The target is the HTH-type transcriptional regulator SarZ: MAVERPTEAAGPRLADFMCFAIYSANLAYGKAYKPILDELGVTYTQYIAIVALWENDHQTVRGLGENLFLESNTLTPILKKLEAQGYVRRRRDPSDERQVIVSLTDAGRALREKALPMNLVAATGLPSDEFDKLQKAVVTLRDNLRDHAQTHSR

The starting design is a 92-residue minibinder: HSAEDVIELLLYALENPEAFKEMYKNFAKEKYGMDEEDAEDNYEQFIDFIREFEEDMQNDPEEAELMLIELMEDKEFIDALLDAFNEFLAQQ

Folding the sequences together gives this model.
Amino acid sequence: MAVERPTEAAGPRLADFMCFAIYSANLAYGKAYKPILDELGVTYTQYIAIVALWENDHQTVRGLGENLFLESNTLTPILKKLEAQGYVRRRRDPSDERQVIVSLTDAGRALREKALPMNLVAATGLPSDEFDKLQKAVVTLRDNLRDHAQTHSR
Amino acid sequence: HSAEDVIELLLYALENPEAFKEMYKNFAKEKYGMDEEDAEDNYEQFIDFIREFEEDMQNDPEEAELMLIELMEDKEFIDALLDAFNEFLAQQ
């Protein structure tokens, strides 16, 4: 007796969706980062702000927001919390009082250095060349989708 | 646009939350192509900023000033929002 399987879905299956793969990978990263971020005492977004300033210190709030893909109204509360924790300093730009410069403190640098060995690279199970290829592919995907959305939102 | 224009918008939002919410969500949909859910989320983030700004105006005026400068650094956003707000006010 051969039973036909009429329930195979027409079109791509959920497991084949790129958007779902990225969404669920992000959830997995969030769960994996939680014990690390709890030990550091910061949120993910607070941490990447520290990393961004560690790479290029003395950024404007707008410039930092562009690097982090965050609007200024979202970023300001994050920076206020980091400043209260002693990790960053915010001051008016003496050369242009219409902007604020964000700087990393010694404590903020120490937090970044403490976090360096706590990374998740090994936990991905990917060889370093495959890790690098995947990371670049995801960045390309992000940039292409952002460009598409800008073109089709007119 | 001036700091005074921005402060007027922020105070209006606090005093007229339902009207501001409707204006802001329409702005987010028209200017940035957001759908209803994204516009609602974007509004909630902005109103949270505004409430924190109000608290700091009373408790830490120097911090409130930094918040205002930081918001105004996003000139394209703030100019577009003020234009939408002024059109909204003219239609009232």
């Amino acid at each position: 007796m051969a039973v036909e399987r009429p329930t195979e879905a027409a079109g791509p299956r959920l497991a084949d969706f790129m958007c779902f793969a990225i969404y669920s990978a992000n959830l997995a990263y969030g769960k994996a980062y939680k014990p690390i971020l709890d030990e550091l005492g910061v949120t993910y977004t607070q941490y990447i702000a520290i990393v961004a300033l560690w790479e290029n210190d003395h950024q404007t709030v707008r410039g930092l927001g562009e690097n982090l893909f965050l609007e200024s109204n979202t970023l300001t509360p994050i920076l206020k919390k980091l400043e209260a924790q002693g990790y960053v300093r915010r001051r008016r730009d003496p050369s242009d009082e219409r902007q604020v410069i964000v700087s990393l403190t010694d404590a903020g640098r120490a937090l970044r250095e403490k976090a360096l060995p706590m990374n998740l690279v090994a936990a991905t199970g990917l060889p370093s060349d495959e890790f690098d290829k995947l990371q670049k592919a995801v960045v390309t995907l992000r940039d292409n989708l952002r460009d598409h959305a800008q073109t089709h939102s007119r | 646009h001036s700091a005074e224009d921005v402060i007027e918008l922020l105070l209006y939002a606090l005093e007229n939350p339902e009207a501001f919410k409707e204006m802001y969500k329409n702005f987010a949909k028209e200017k940035y192509g957001m759908d209803e859910e994204d516009a609602e989320d974007n509004y909630e983030q902005f109103i949270d900023f505004i409430r924190e700004f109000e608290e700091d105006m009373q408790n830490d005026p120097e911090e409130a000033e930094l918040m205002l400068i930081e918001l105004m650094e996003d000139k394209e956003f703030i100019d577009a929002l003020l234009d939408a707000f002024n059109e909204f006010l003219a239609q009232q």

The site on SarZ combines helical residues, including Val61, Asn73, Thr76, Pro77 and Lys80, with strand and loop residues such as Arg90, Arg92, Gln99 and Val100. The binder meets it mainly through helices 3 and 4. All structures and outcomes here are computed predictions about the interface, not measurements. Each variant mutates the working design, the best binder so far, and is compared with it.

What happens with F46I, E65Q and L66F? Binder Phe46 rests against target Asn73, while on helix 4 Glu65 forms a salt bridge with target Arg92 and Leu66 grazes the target's strands. Predicted binding is weaker, and the variant is dropped. It cannot be placed reliably, so lost charge and altered shape are both possible causes.

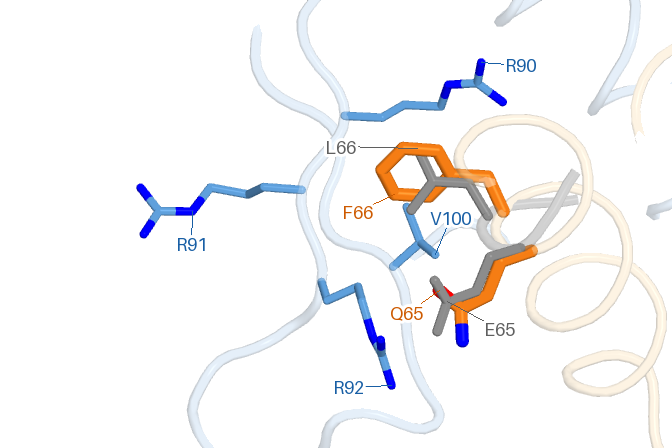
L66F and E65Q near target Arg90, Arg92 and Val100, with old side chains gray, new ones orange and target residues blue. Only one of the repeated predictions is pictured each time, with dashes for its possible hydrogen bonds; the text follows the consensus of the predictions, so the two can differ.

How do F49I, E63T and E76R fare? Binder Phe49 covers target Asn73 and Thr76, Glu63 pairs with target Arg90, and Glu76 has no regular partner. The set is predicted to diminish binding greatly and is discarded. No dependable arrangement emerges, perhaps because an aromatic surface and a salt bridge disappear together.

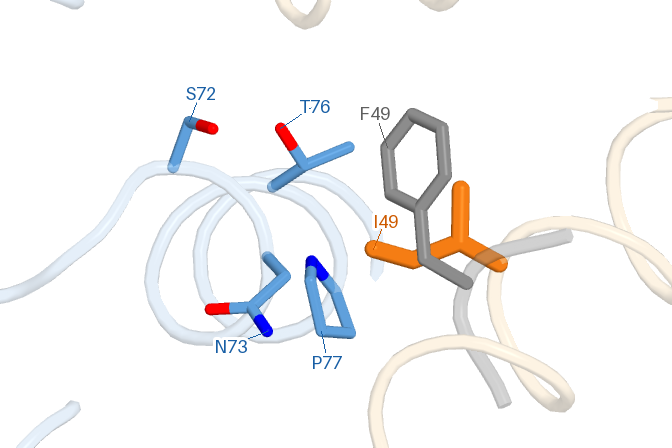
F49I beside target Ser72, Asn73, Thr76 and Pro77.

What about Q45D with L82E? Binder Gln45 hydrogen-bonds to target Thr74, and Leu82 on helix 5 makes no lasting contact. The pair is predicted to destabilize the complex severely and is rejected. The binding geometry is uncertain, though a charge replacing leucine might disturb the binder's own fold.

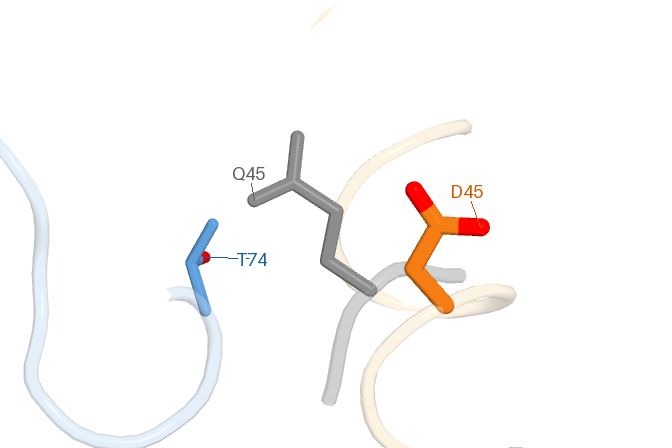
Q45D beside target Thr74, overlaid on the earlier design's pose.

What do F46M and E52L do? On binder helix 3, Phe46 touches target Asn73 and Glu52 forms a salt bridge with target Lys80. They are predicted to boost binding, and this becomes the working design. Met46 keeps its contact, while Leu52 lies against target Pro77 and Lys80. Nonpolar contact with the proline ring and lysine stem may outweigh the salt bridge, though neither mutation is tested alone.

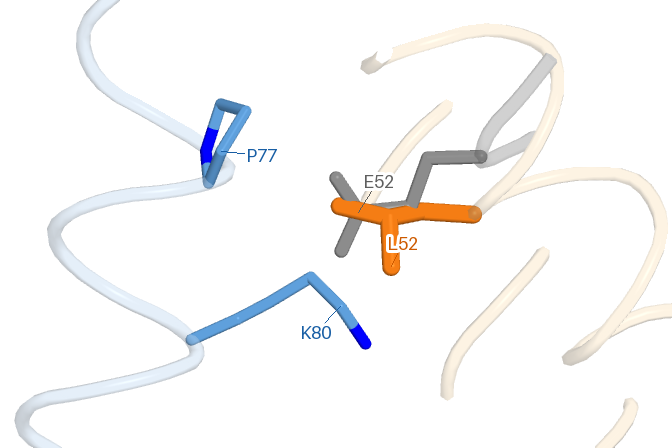
E52L beside target Pro77 and Lys80.

Does shortening two side chains, with Q45N and E65D, matter? Binder Gln45 hydrogen-bonds to target Thr74, and Glu65 pairs with target Arg92. The pair is predicted to be harmless but offers no gain, so it is not kept. Both interactions survive, suggesting that the shorter groups still reach.

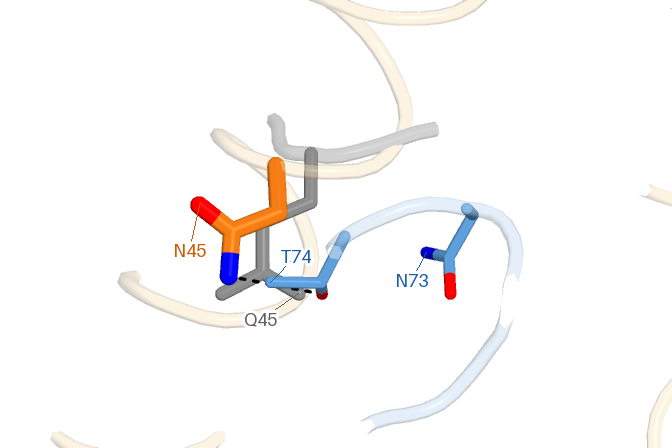
Q45N beside target Asn73 and Thr74.

And if E65D comes with K31H and D48E? Binder Glu65 pairs with target Arg92, while Lys31 on helix 2 and Asp48 on helix 3 lack consistent contacts. The trio is predicted to stabilize the complex and is carried forward. Asp65 retains the salt bridge, Glu48 brushes target Pro77, and His31 stays free. Binder Tyr32 and Asp74 gain hydrogen bonds to target Glu71 and the Ser72 backbone, respectively, so the benefit may be indirect.

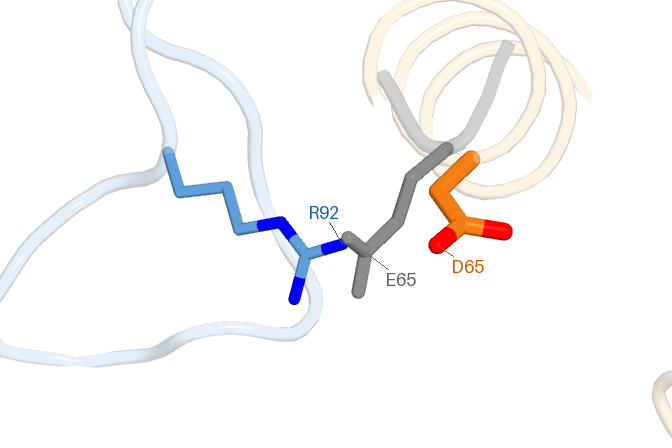
E65D beside target Arg92.

What follows from F49T, D56V and E73Y? Binder Phe49 spans target Asn73, Thr76 and Pro77, and Asp56 pairs with target Lys80. Binder Glu73 hydrogen-bonds to the backbone of target Val61, Arg62 and Val100. Predicted binding is far weaker, and the working design stands. The variant has no trustworthy placement, plausibly because threonine covers less surface and tyrosine cannot reproduce the carboxylate's hydrogen bonds.

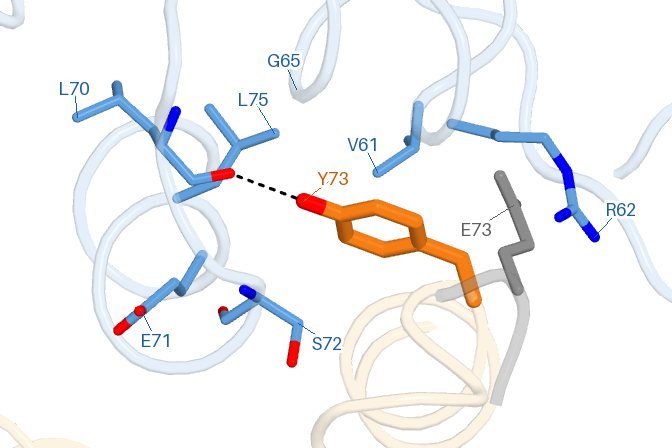
E73Y among target residues including Val61, Arg62, Leu70 and Ser72.

How does Q45N do alongside I47M and N86E? Binder Gln45 hydrogen-bonds to target Thr74, whereas Ile47 and Asn86 do not regularly reach SarZ. The combination is predicted to be helpful, and all three are adopted. Asn45 now only skims the target, and Met47 and Glu86 remain uninvolved. Binder Glu48, Glu73 and Asp74 settle against target Pro77, Val61 and Ser72, respectively, but the mutated residues' own contacts do not explain the gain.

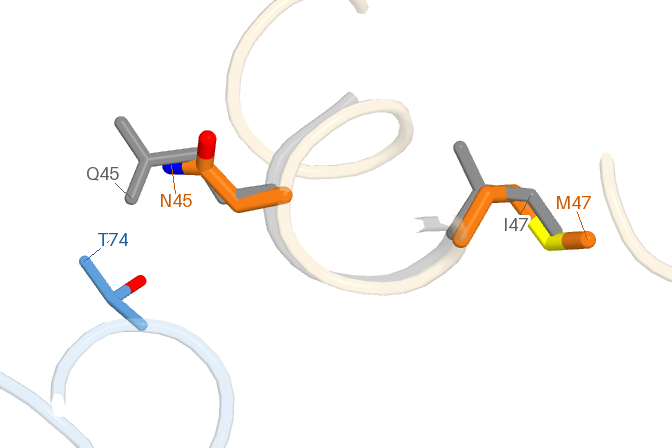
Q45N and I47M, with target Thr74.

What is the effect of E48K, L66F and E70N? Binder Glu48 touches target Pro77, and Leu66 touches target Arg92. Binder Glu70 hydrogen-bonds to target Thr76 and pairs with target Arg90. The mutations are predicted to be very harmful and are left behind. Lys48 loses contact, Phe66 shifts to target Val100, and Asn70 keeps the hydrogen bond but not the salt bridge. Several contacts with target Lys80 also vanish. Removing two acids near a basic surface probably contributes.

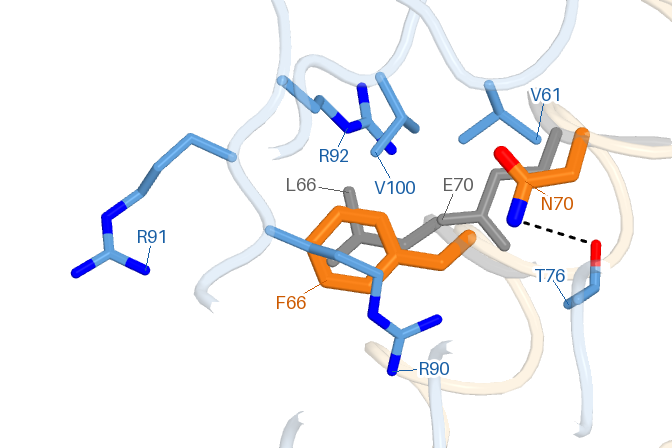
E70N and L66F near target Val61, Thr76, Arg90, Arg92 and Val100.

What comes of M46F with L52R? Binder Met46 meets target Asn73, and Leu52 meets target Pro77 and Lys80. The pair is predicted to diminish binding sharply and is set aside. No reliable complex is modelled. Since the starting design accommodates Phe46, the likelier cause is Arg52, whose charge could repel target Lys80.

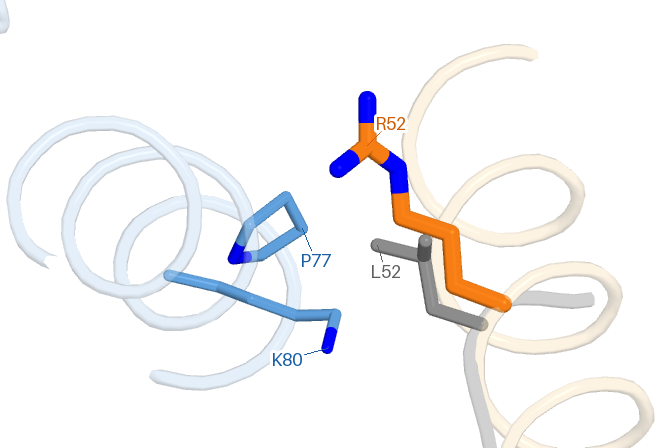
L52R beside target Pro77 and Lys80.

Where do Y24F, I69V and D79N lead? Binder Tyr24 hydrogen-bonds to target Asn73, Ile69 nestles among target Arg92, Arg98, Gln99 and Val100, and Asp79 has no stable partner. Predicted binding is essentially unchanged, so the working design stays. Phe24 loses the hydrogen bond and Val69 loses target Arg92, but binder Leu66 gains contact with target Arg90 and Val100, perhaps compensating.

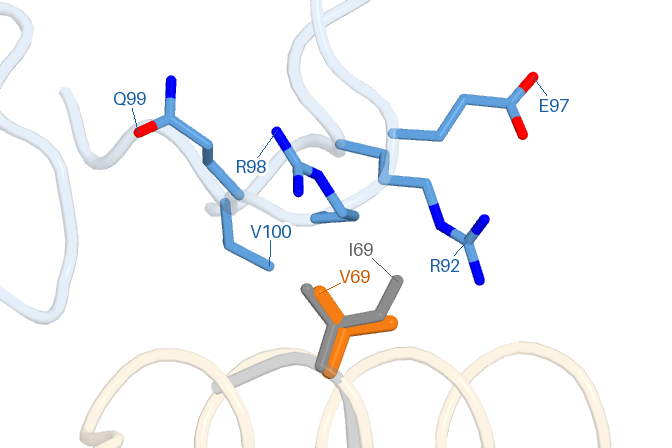
I69V near target Arg92, Arg98, Gln99 and Val100.

What if I69V is joined by V6T and E54D instead? Of the three binder residues, only Ile69 consistently touches SarZ, in that same strand-and-loop patch. The variant is predicted to be neutral and is not retained. Again Val69 gives up target Arg92 while binder Leu66 adds contacts, suggesting some leeway in size here.

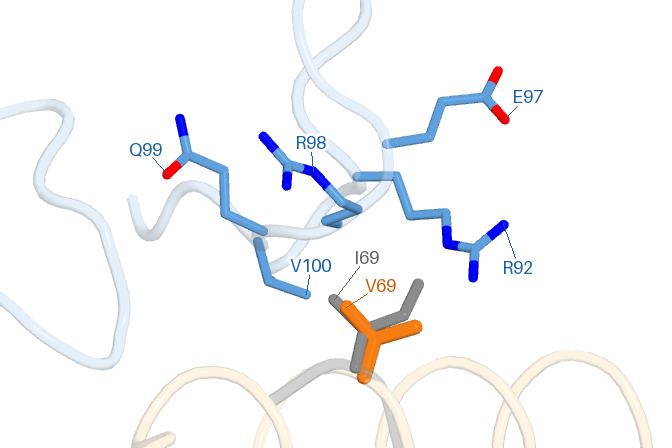
I69V with target Arg92, Glu97, Arg98, Gln99 and Val100.

How about L11Q, Y24F and D56A? Binder Leu11 on helix 1 has no persistent contact, Tyr24 hydrogen-bonds to target Asn73, and Asp56 pairs with target Lys80. Predicted binding holds about level, and nothing is carried forward. Both polar interactions disappear, so they seem dispensable, perhaps because other binder residues still engage the same partners.

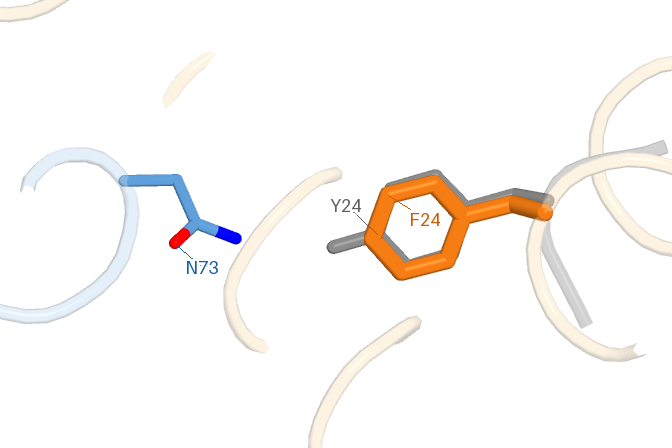
Y24F beside target Asn73.

What do L52F, E70M and E73K bring? Binder Leu52 lies against target Pro77 and Lys80, Glu70 bonds to target Thr76 and Arg90, and Glu73 bonds to target Thr60 and nearby backbone. They are predicted to destabilize the complex greatly and are dropped. Phe52 and Met70 touch more of SarZ, but Met70 loses the polar bonds, and Lys73 trades its network for the backbone of target Arg98. Extra nonpolar contact apparently cannot replace the two carboxylates.

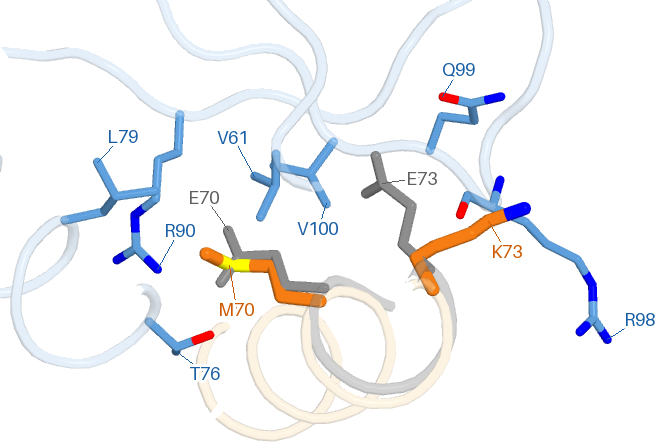
E70M and E73K near target Val61, Thr76, Arg90, Arg98 and Val100.

What results from F49Q, D56Y and E70Q? Binder Phe49 covers target Asn73, Thr76 and Pro77, while Asp56 and Glu70 pair with target Lys80 and Arg90, respectively. Predicted binding is much weaker, and the variant is discarded. Its placement is unresolved. Losing the ring at 49 or the charge at 70 would fit earlier results, though a bulky Tyr56 could also interfere.

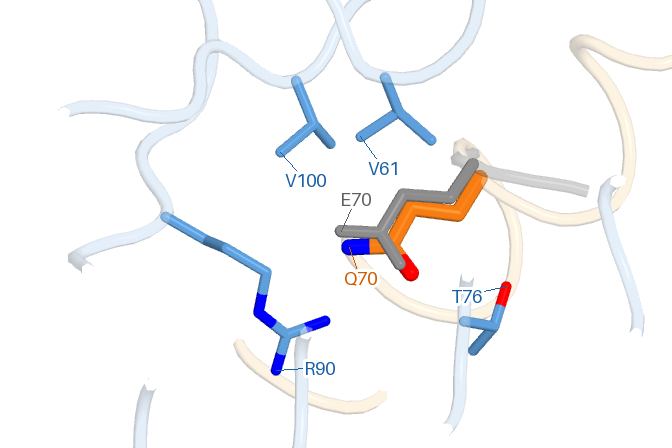
E70Q near target Val61, Thr76, Arg90 and Val100.

The best design overall carries K31H, Q45N, F46M, I47M, D48E, E52L, E65D and N86E. Its interface is modelled with confidence, and its predicted binding is far stronger than the starting design's.

Its sequence is: HSAEDVIELLLYALENPEAFKEMYKNFAKEHYGMDEEDAEDNYENMMEFIRLFEEDMQNDPEEADLMLIELMEDKEFIDALLDAFEEFLAQQ

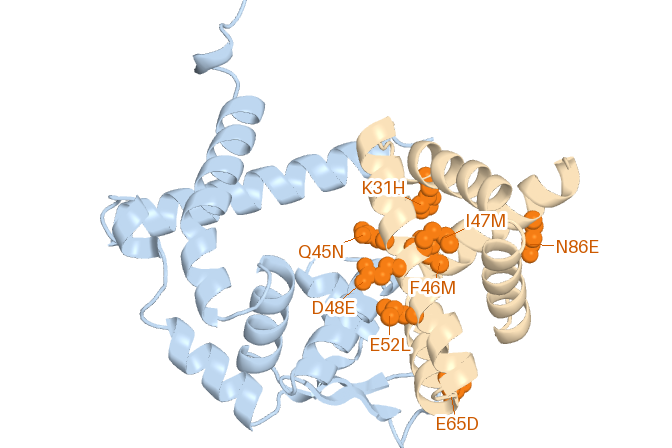
The final complex, with the target pale blue, the binder pale orange and side chains that differ from the start as orange spheres.

What does SarZ want from a binder? The predictions favor nonpolar side chains against its helical face: binder Met46 at target Asn73, Phe49 across target Asn73, Thr76 and Pro77, and Leu52 and Met67 beside target Lys80. They also favor acids along binder helix 4: Glu63 and Glu70 for target Arg90, Asp or Glu at 65 for target Arg92, and Glu73 for the backbone of target Val61, Arg62 and Val100. Binder position 69 accepts Ile or Val, while the Tyr24 hydroxyl and Asp56 charge appear optional.

The predictions argue against replacing binder Phe49, Glu70 or Glu73, enlarging Leu66, or placing positive charge at binder positions 48, 52 or 73. Each of these changes comes with other mutations, so its individual cost remains an inference.